Q: How does a nanobody grip a patch where greasy leucine and phenylalanine side chains sit among asparagines and backbone groups that need hydrogen bonds? That is the problem posed by this site, mostly helices and loops, on the heart-like fatty acid-binding protein of Lethenteron reissneri.

The target sequence is: MAVKALNGTWDLQGSENLLPYVQAIGNNFDAFKSVLGPSNKYIQIISIDGEHVTIESTTNIHSTAFTGKLNAENEEVTLDNRKVKSIVSVDGGKLLHVQKWGDAVNTIVREVRDGKLYATYTIGNVVMKRSFQKIR

The starting binder is: QVQLVESGGGLVQAGGSLRLSCAASGSTSSIDYNGWYRQAPGKERELVAAIIVSSGRTYYADSVKGRFTISRDNAKNTVYLQMNSLKPEDTAVYYCAALLRGSRGLYWGQGTQVTVSS

Structure prediction before any mutation:
Amino acid sequence: MAVKALNGTWDLQGSENLLPYVQAIGNNFDAFKSVLGPSNKYIQIISIDGEHVTIESTTNIHSTAFTGKLNAENEEVTLDNRKVKSIVSVDGGKLLHVQKWGDAVNTIVREVRDGKLYATYTIGNVVMKRSFQKIR
Amino acid sequence: QVQLVESGGGLVQAGGSLRLSCAASGSTSSIDYNGWYRQAPGKERELVAAIIVSSGRTYYADSVKGRFTISRDNAKNTVYLQMNSLKPEDTAVYYCAALLRGSRGLYWGQGTQVTVSS
Repeated sequence: MAVKALNGTWDLQGSENLLPYVQAIGNNFDAFKSVLGPSNKYIQIISIDGEHVTIESTTNIHSTAFTGKLNAENEEVTLDNRKVKSIVSVDGGKLLHVQKWGDAVNTIVREVRDGKLYATYTIGNVVMKRSFQKIR
Repeated sequence: QVQLVESGGGLVQAGGSLRLSCAASGSTSSIDYNGWYRQAPGKERELVAAIIVSSGRTYYADSVKGRFTISRDNAKNTVYLQMNSLKPEDTAVYYCAALLRGSRGLYWGQGTQVTVSS
């Protein structure tokens, strides 16, 4: 199943539309501090094992993780300190991660193409795209 | 790629003012964000002030609100930090940073020392 290709440790290669996305999720100093910190380190660690999923986001100063079962609602604290309700599901070769807080909905779609991880973040009509290279 | 050069640091007495400048060269049309960061001895580098190039919106750490002002001259590709009512706690190396569209992360200047004497 193509979703198993997501398992691994992934190093951020680049972001498109980062600033509009940061403004949309929290348009405040904490959002900029967490995303535009002094280090360029940003690592995603993904583990999918049966119905159990861990998605860890790590910078040089902070780590957070979603940990839970597929299709079950979990609480999650994001790198920028949002407390969100999260559901993670699989659709074909894609891993869908929906985060909700207040009236806001952020949807993250992850997939692997040609050995690279691509993540698309959508909030309202704002779309950020990130690409990652696998660390071995 | 961009190069960032800071200037305007120095020694100043508490209560004084300094104006830092950061001139950008290279692929400057791709700059979406400028930030001023500082690093005191034995501490981690921290964000002090940020400006979004397209909107001109600014953001400040609580420790500097009302005292520091970030601004940008788009024609000169230069970002400024006006620092008023300086305190000894503001003593640090100040770094200018830029984020380019599509890049992995921030580009950094060399830093400029600000020393505030009591």

A: The structures and binding effects here are computed, so they are plausible guesses rather than measurements. Numbering runs sequentially along each chain, not by an antibody scheme.

Q: Binder D32, in CDR1, rests against target L19. Which way does predicted affinity move with D32E?

A: It stays about level, and the edit is not kept. The longer E32 still meets L19, apparently adding little against a nonpolar neighbour.

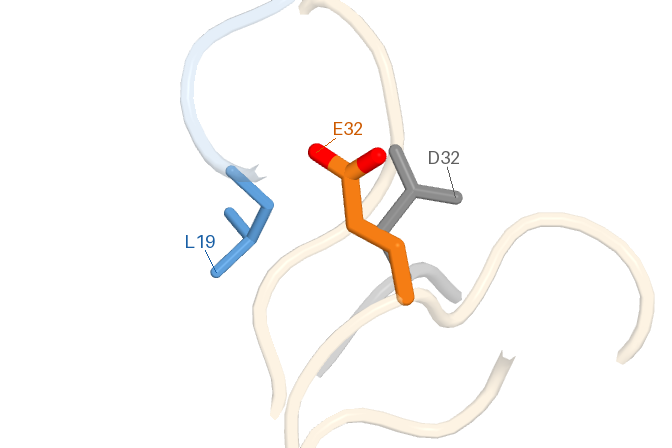
D32E is shown beside target L19, with the old side chain gray, the new one orange and the target blue. In every panel, a dashed line is a polar contact in that particular model; the text counts only contacts that most of the models share.

Q: Binder S55, in CDR2, grazes target Q23. Is S55T predicted to bind more strongly or more weakly than the working design?

A: Neither, so serine stays. Threonine also only grazes Q23, and its extra methyl probably finds little to cover.

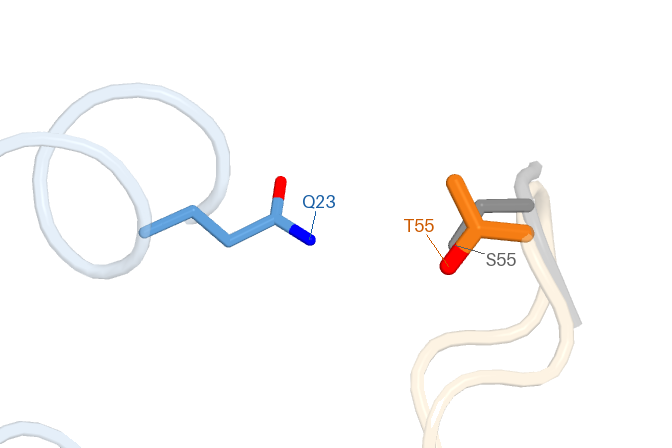
S55T is shown near target Q23.

Q: Binder Y33 lies against target F32 and L36. In CDR3, G102 skims target S15, while L106 touches target L36 and hydrogen-bonds through its backbone to target N40. Is Y33S/G102D/L106F predicted to be beneficial, detrimental or neutral?

A: Strongly detrimental, and it is dropped. The binder cannot be placed reliably, so its new contacts are unknown. Losing the tyrosine ring could uncover the hydrophobic patch, but no edit is isolated.

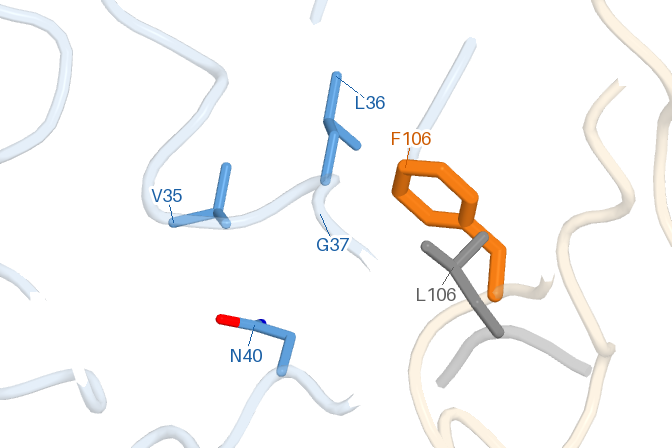
L106F is shown with target V35, L36, G37 and N40.

Q: Is G102H alone, at that glancing contact with target S15, expected to make the binder stickier?

A: No, binding is predicted to be about unchanged, and glycine stays. The histidine finds no lasting partner on the target.

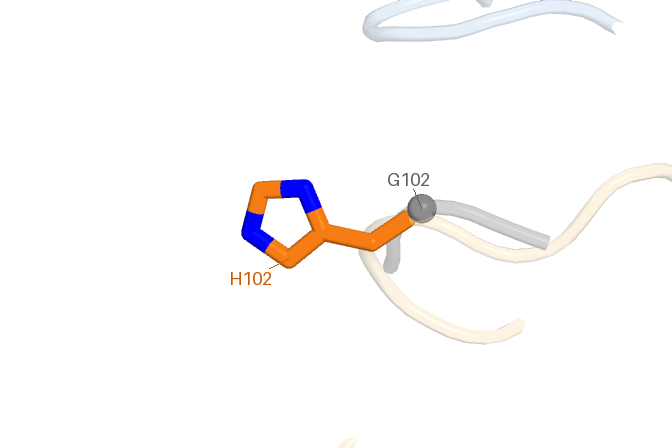
G102H is shown with the old binder laid onto the new pose and no target residue close enough to draw.

Q: Binder S103 also brushes target S15. Where does S103A take the computed affinity?

A: Essentially nowhere, so it is not adopted. Alanine brushes S15 too, suggesting that the hydroxyl contributes little.

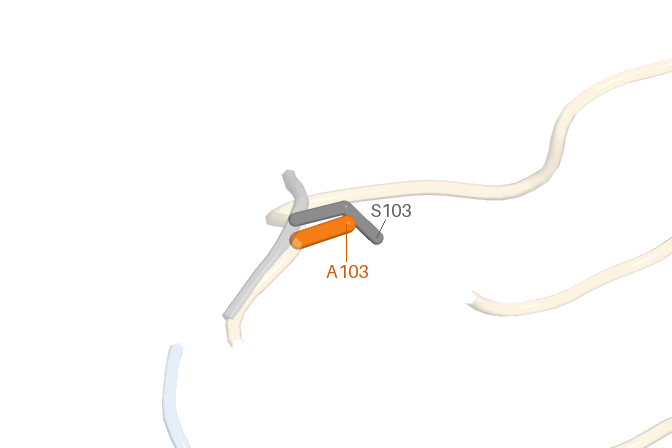
S103A is shown with the old binder superimposed on the new pose and no target residue in drawing range.

Q: Y33R/S55T/G102R replaces the binder's ring on target F32 and L36, along with its light contacts to target Q23 and S15. Is modelled binding stronger or weaker?

A: Far weaker, with no dependable bound arrangement, so the starting binder remains the working design. S55T is neutral alone, which points toward the arginines. A charge at position 33 would plausibly suit its greasy neighbours poorly.

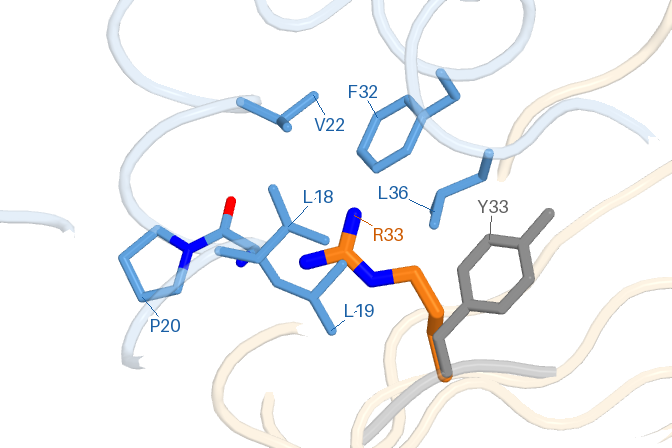
Y33R is laid onto the earlier design's pose, among target residues including L19, F32 and L36.

Q: Binder I52, in CDR2, nestles against target L19 and F32. Do the predictions label I52Y beneficial, detrimental or neutral?

A: Severely detrimental, and it is discarded. No convincing complex emerges. The likely reason is that tyrosine is too bulky for this space.

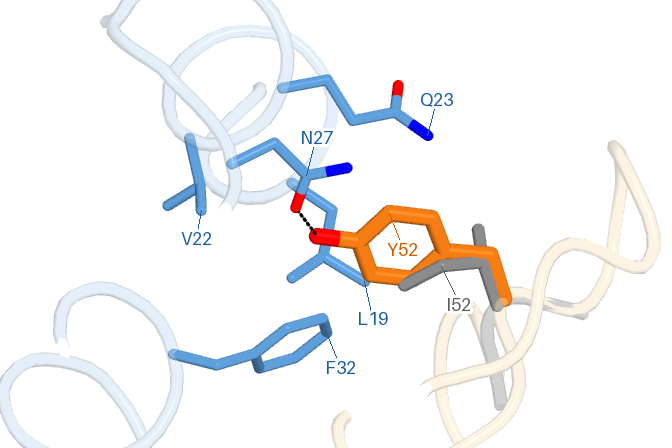
I52Y is shown with target L19, V22, Q23, N27 and F32.

Q: Binder D32 and I52 share target L19, and I52 also reaches target F32. Is D32E/I52V expected to be stickier?

A: Yes, it is predicted to be stickier and becomes the working design. Both residues keep their partners. Since D32E alone is neutral, valine probably drives the gain, at least alongside E32. Being one carbon smaller, it may fit more comfortably, though the contacts do not show why.

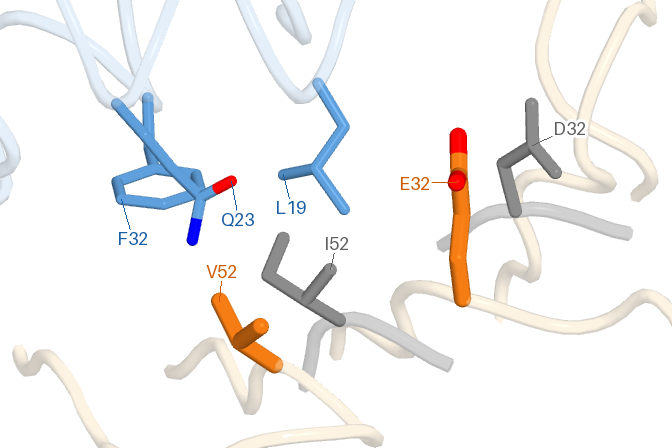
I52V and D32E are shown with target L19, Q23 and F32.

Q: Binder Y59, in CDR2, hydrogen-bonds to target N27 and lies across N27, N28, F29 and F32. Binder R104 touches target Q13 and bonds to its backbone, and binder Y33 covers target F32 and L36. How does predicted affinity move with Y33V/Y59N/R104K?

A: Downward, so the working design stands. V33 touches target L19 and F32 but loses L36. N59 trades target N27 for a hydrogen bond to the F29 backbone, while binder R57 takes up N27. K104 forms a salt bridge with target D11. These polar contacts may not repay the loss of two aromatic rings.

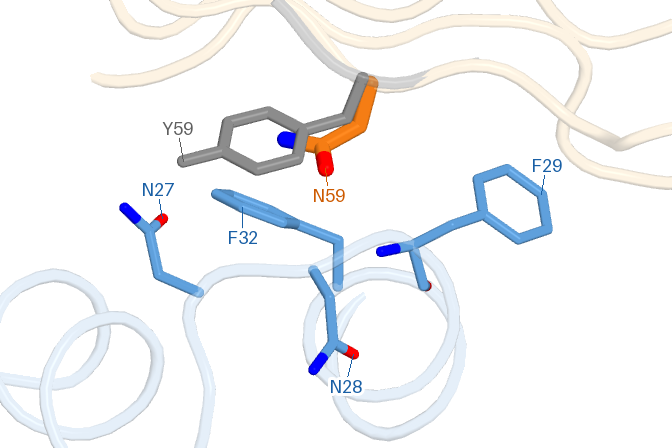
Y59N is shown with target N27, N28, F29 and F32.

Q: S103A/R104A removes the binder's hydroxyl near target S15 and its arginine on target Q13. Is it predicted to be stronger or weaker?

A: About on par, and it is not kept. A103 still skims S15, and A104 settles against target G14. The arginine's hydrogen bond seems dispensable.

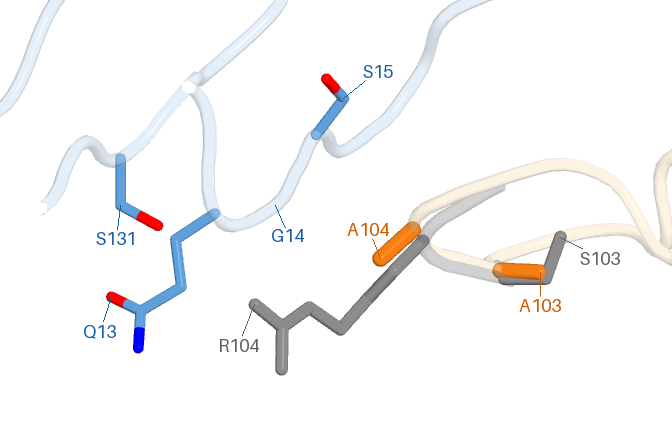
R104A and S103A are shown with target Q13, G14, S15 and S131.

Q: Binder R57 just reaches target N27, binder R104 bonds to target Q13, and binder L106 leans on target L36. Is R57S/R104K/L106I computed to help, hurt or do neither?

A: It is computed to hurt and is set aside. S57 grazes target Q23, K104 pairs with target D11, and the backbones of binder I106 and G102 bond to target N40 and S15, respectively. Those added bonds leave the decline unexplained.

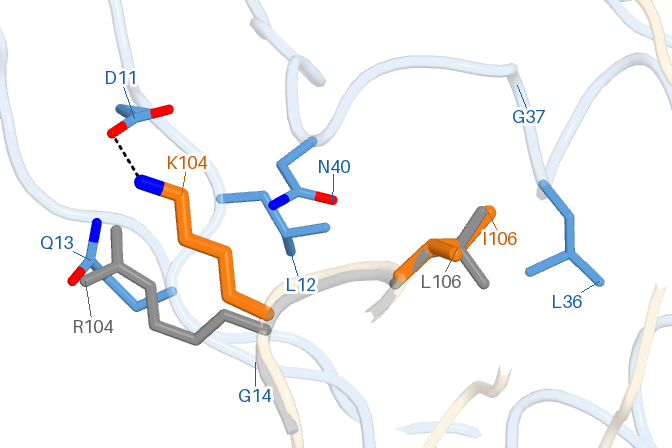
R104K and L106I are shown near target D11, Q13, L36 and N40, with the old binder laid onto the new pose.

Q: Y33L/R57Y/L106I alters the binder's packing on target F32 and L36 and its faint contact with target N27. Is stickier binding expected?

A: No, it is predicted to be much less sticky and is dropped. There is no trustworthy placement to inspect. Leucine may be a poor substitute for a flat ring, although the other edits could share the blame.

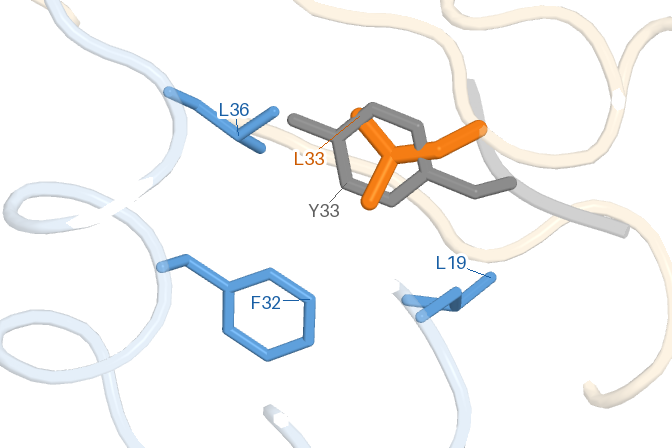
Y33L is shown with target L19, F32 and L36.

Q: Binder S103 still sits lightly on target S15. In which direction does S103G move modelled affinity?

A: Upward, and the edit joins the working design. G103 only brushes target S15 and L18, so contacts explain little. Alanine brings no gain here, which suggests that glycine helps by allowing backbone shapes that serine and alanine both resist.

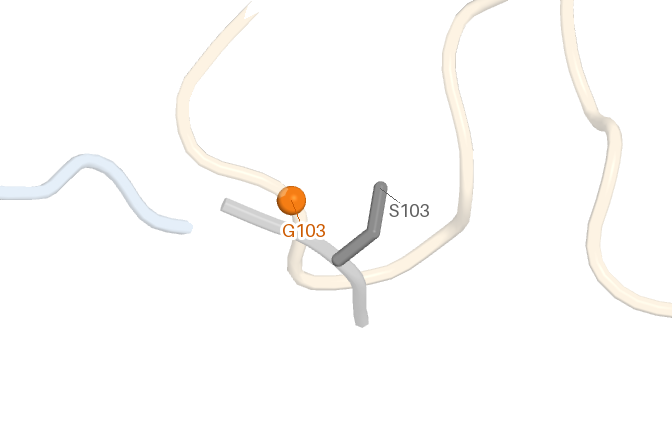
S103G is shown with no target residue near enough to draw.

Q: Binder S55 and L100 have no consistent target partner now, and binder R57 grazes target N27. Is S55T/R57S/L100P a stronger or weaker binder in the predictions?

A: Neither, so the working design is unchanged. None of the new residues holds a steady contact, which probably explains the tolerance.

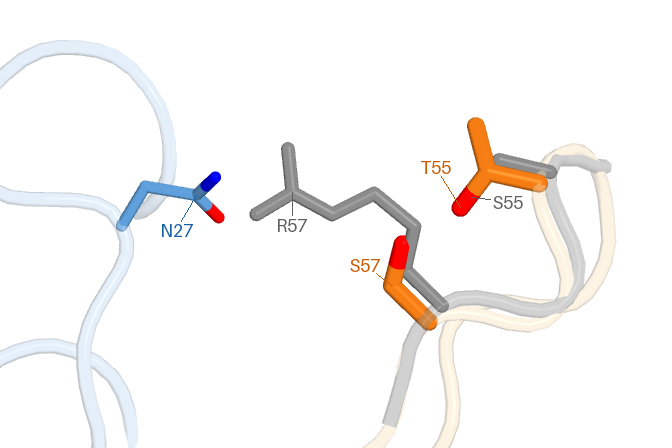
R57S and S55T are shown near target N27.

Q: Binder L106 rests on target L36. Which predicted label fits L106I alone: beneficial, detrimental or neutral?

A: Detrimental, so leucine stays. Isoleucine keeps L36 and adds a backbone hydrogen bond to target N40, so lost contacts are not the explanation. Branching closer to the backbone may fit less well, and could also contribute to the earlier declines involving L106I.

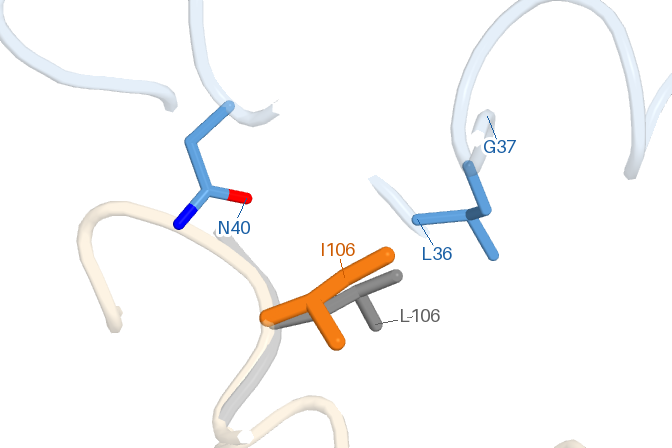
L106I is shown with target L36, G37 and N40.

Q: Binder Y59 now bonds to target N27 and touches N27, N28 and F32. Binder L100 has no steady partner, and binder R104 lies along target Q13 and G14, bonding to the Q13 backbone. Is Y59N/L100P/R104G expected to add stickiness?

A: Yes, tighter binding is predicted, and all three edits are carried forward. N59 touches target N28, F29 and F32 and bonds to the F29 backbone. P100 stays free, while G104 skims target S15, E16 and L18.

Elsewhere, binder G103 gains a backbone-to-backbone bond with target N17, binder Y33 reaches target L19, and binder A50 meets target F32. Binder L47 loses target K33, and binder L99 loses target L18 and L36. Proline and glycine may reshape CDR3, but no single edit earns the credit, and each also appears in a design that fails to improve.

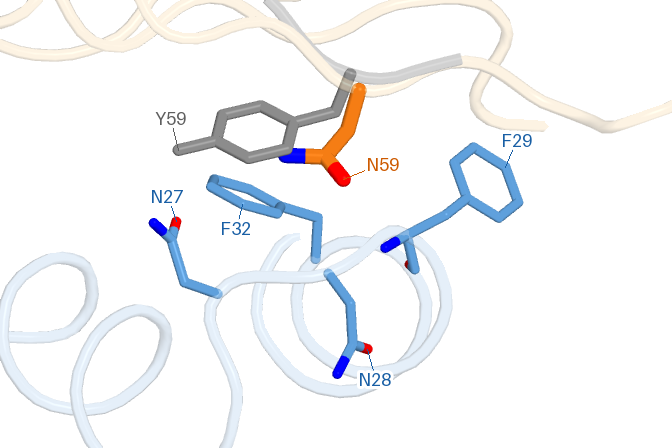
Y59N is shown against target N27, N28, F29 and F32.

Q: Binder E32 touches target L19, and binder Y33 spans target L19, F32 and L36. Which way does predicted affinity go with E32H/Y33M?

A: Sharply downward, with no credible complex, so neither edit is kept. Flexible methionine may not replace the ring's broad surface, though histidine could also be responsible.

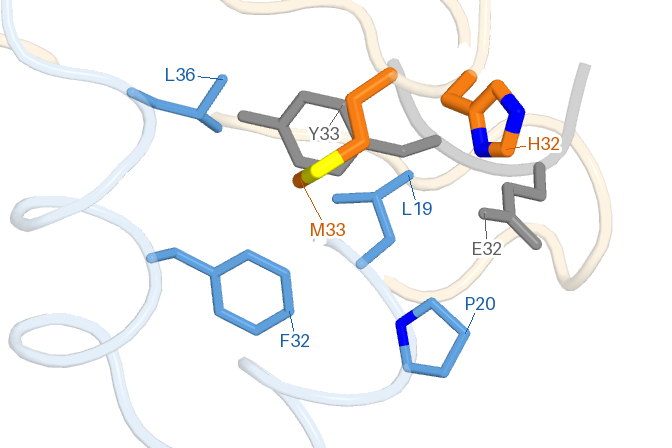
Y33M and E32H are shown with target L19, P20, F32 and L36.

Q: Which design comes out best overall?

A: The one carrying D32E/I52V/Y59N/L100P/S103G/R104G. It is predicted to bind far better than the start, with a confidently modelled interface.

Its sequence is: QVQLVESGGGLVQAGGSLRLSCAASGSTSSIEYNGWYRQAPGKERELVAAIVVSSGRTNYADSVKGRFTISRDNAKNTVYLQMNSLKPEDTAVYYCAALPRGGGGLYWGQGTQVTVSS

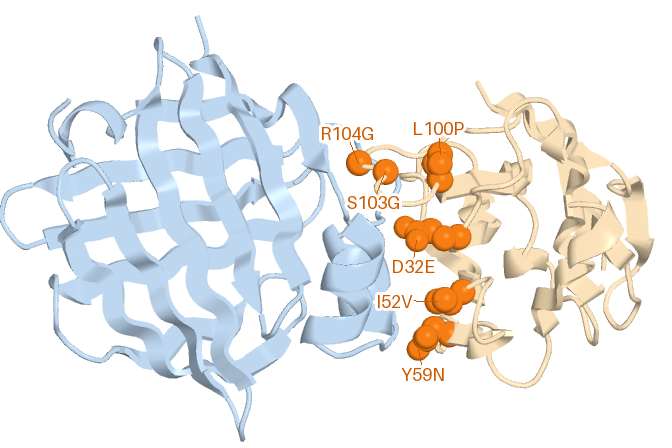
The whole final complex is shown with the target pale blue, the binder pale orange and the side chains that differ from the start as orange spheres.

Q: What does this target want from a binder?

A: The predictions favor closely fitted hydrophobic cover for target L19, F32 and L36. On the binder, that means tyrosine at 33, compact valine at 52 and leucine at 106. Framework residues, untested by edits, extend the cover: L47 and A61 meet target F29, and Y37, R45 and W108 meet target P38.

Around that core, the predictions favor hydrogen bonds to the target's backbone. In the best combination, binder N59 bonds to target F29, and a glycine-rich CDR3 bonds through G102 and G103 to target N17 and L18. The salt bridge from binder K104 to target D11 appears only in designs predicted to be weaker.

They argue against a bulky ring at binder position 52 and isoleucine at 106. They also favor keeping binder Y33, since every design that replaces it fares worse, although always in company with other edits.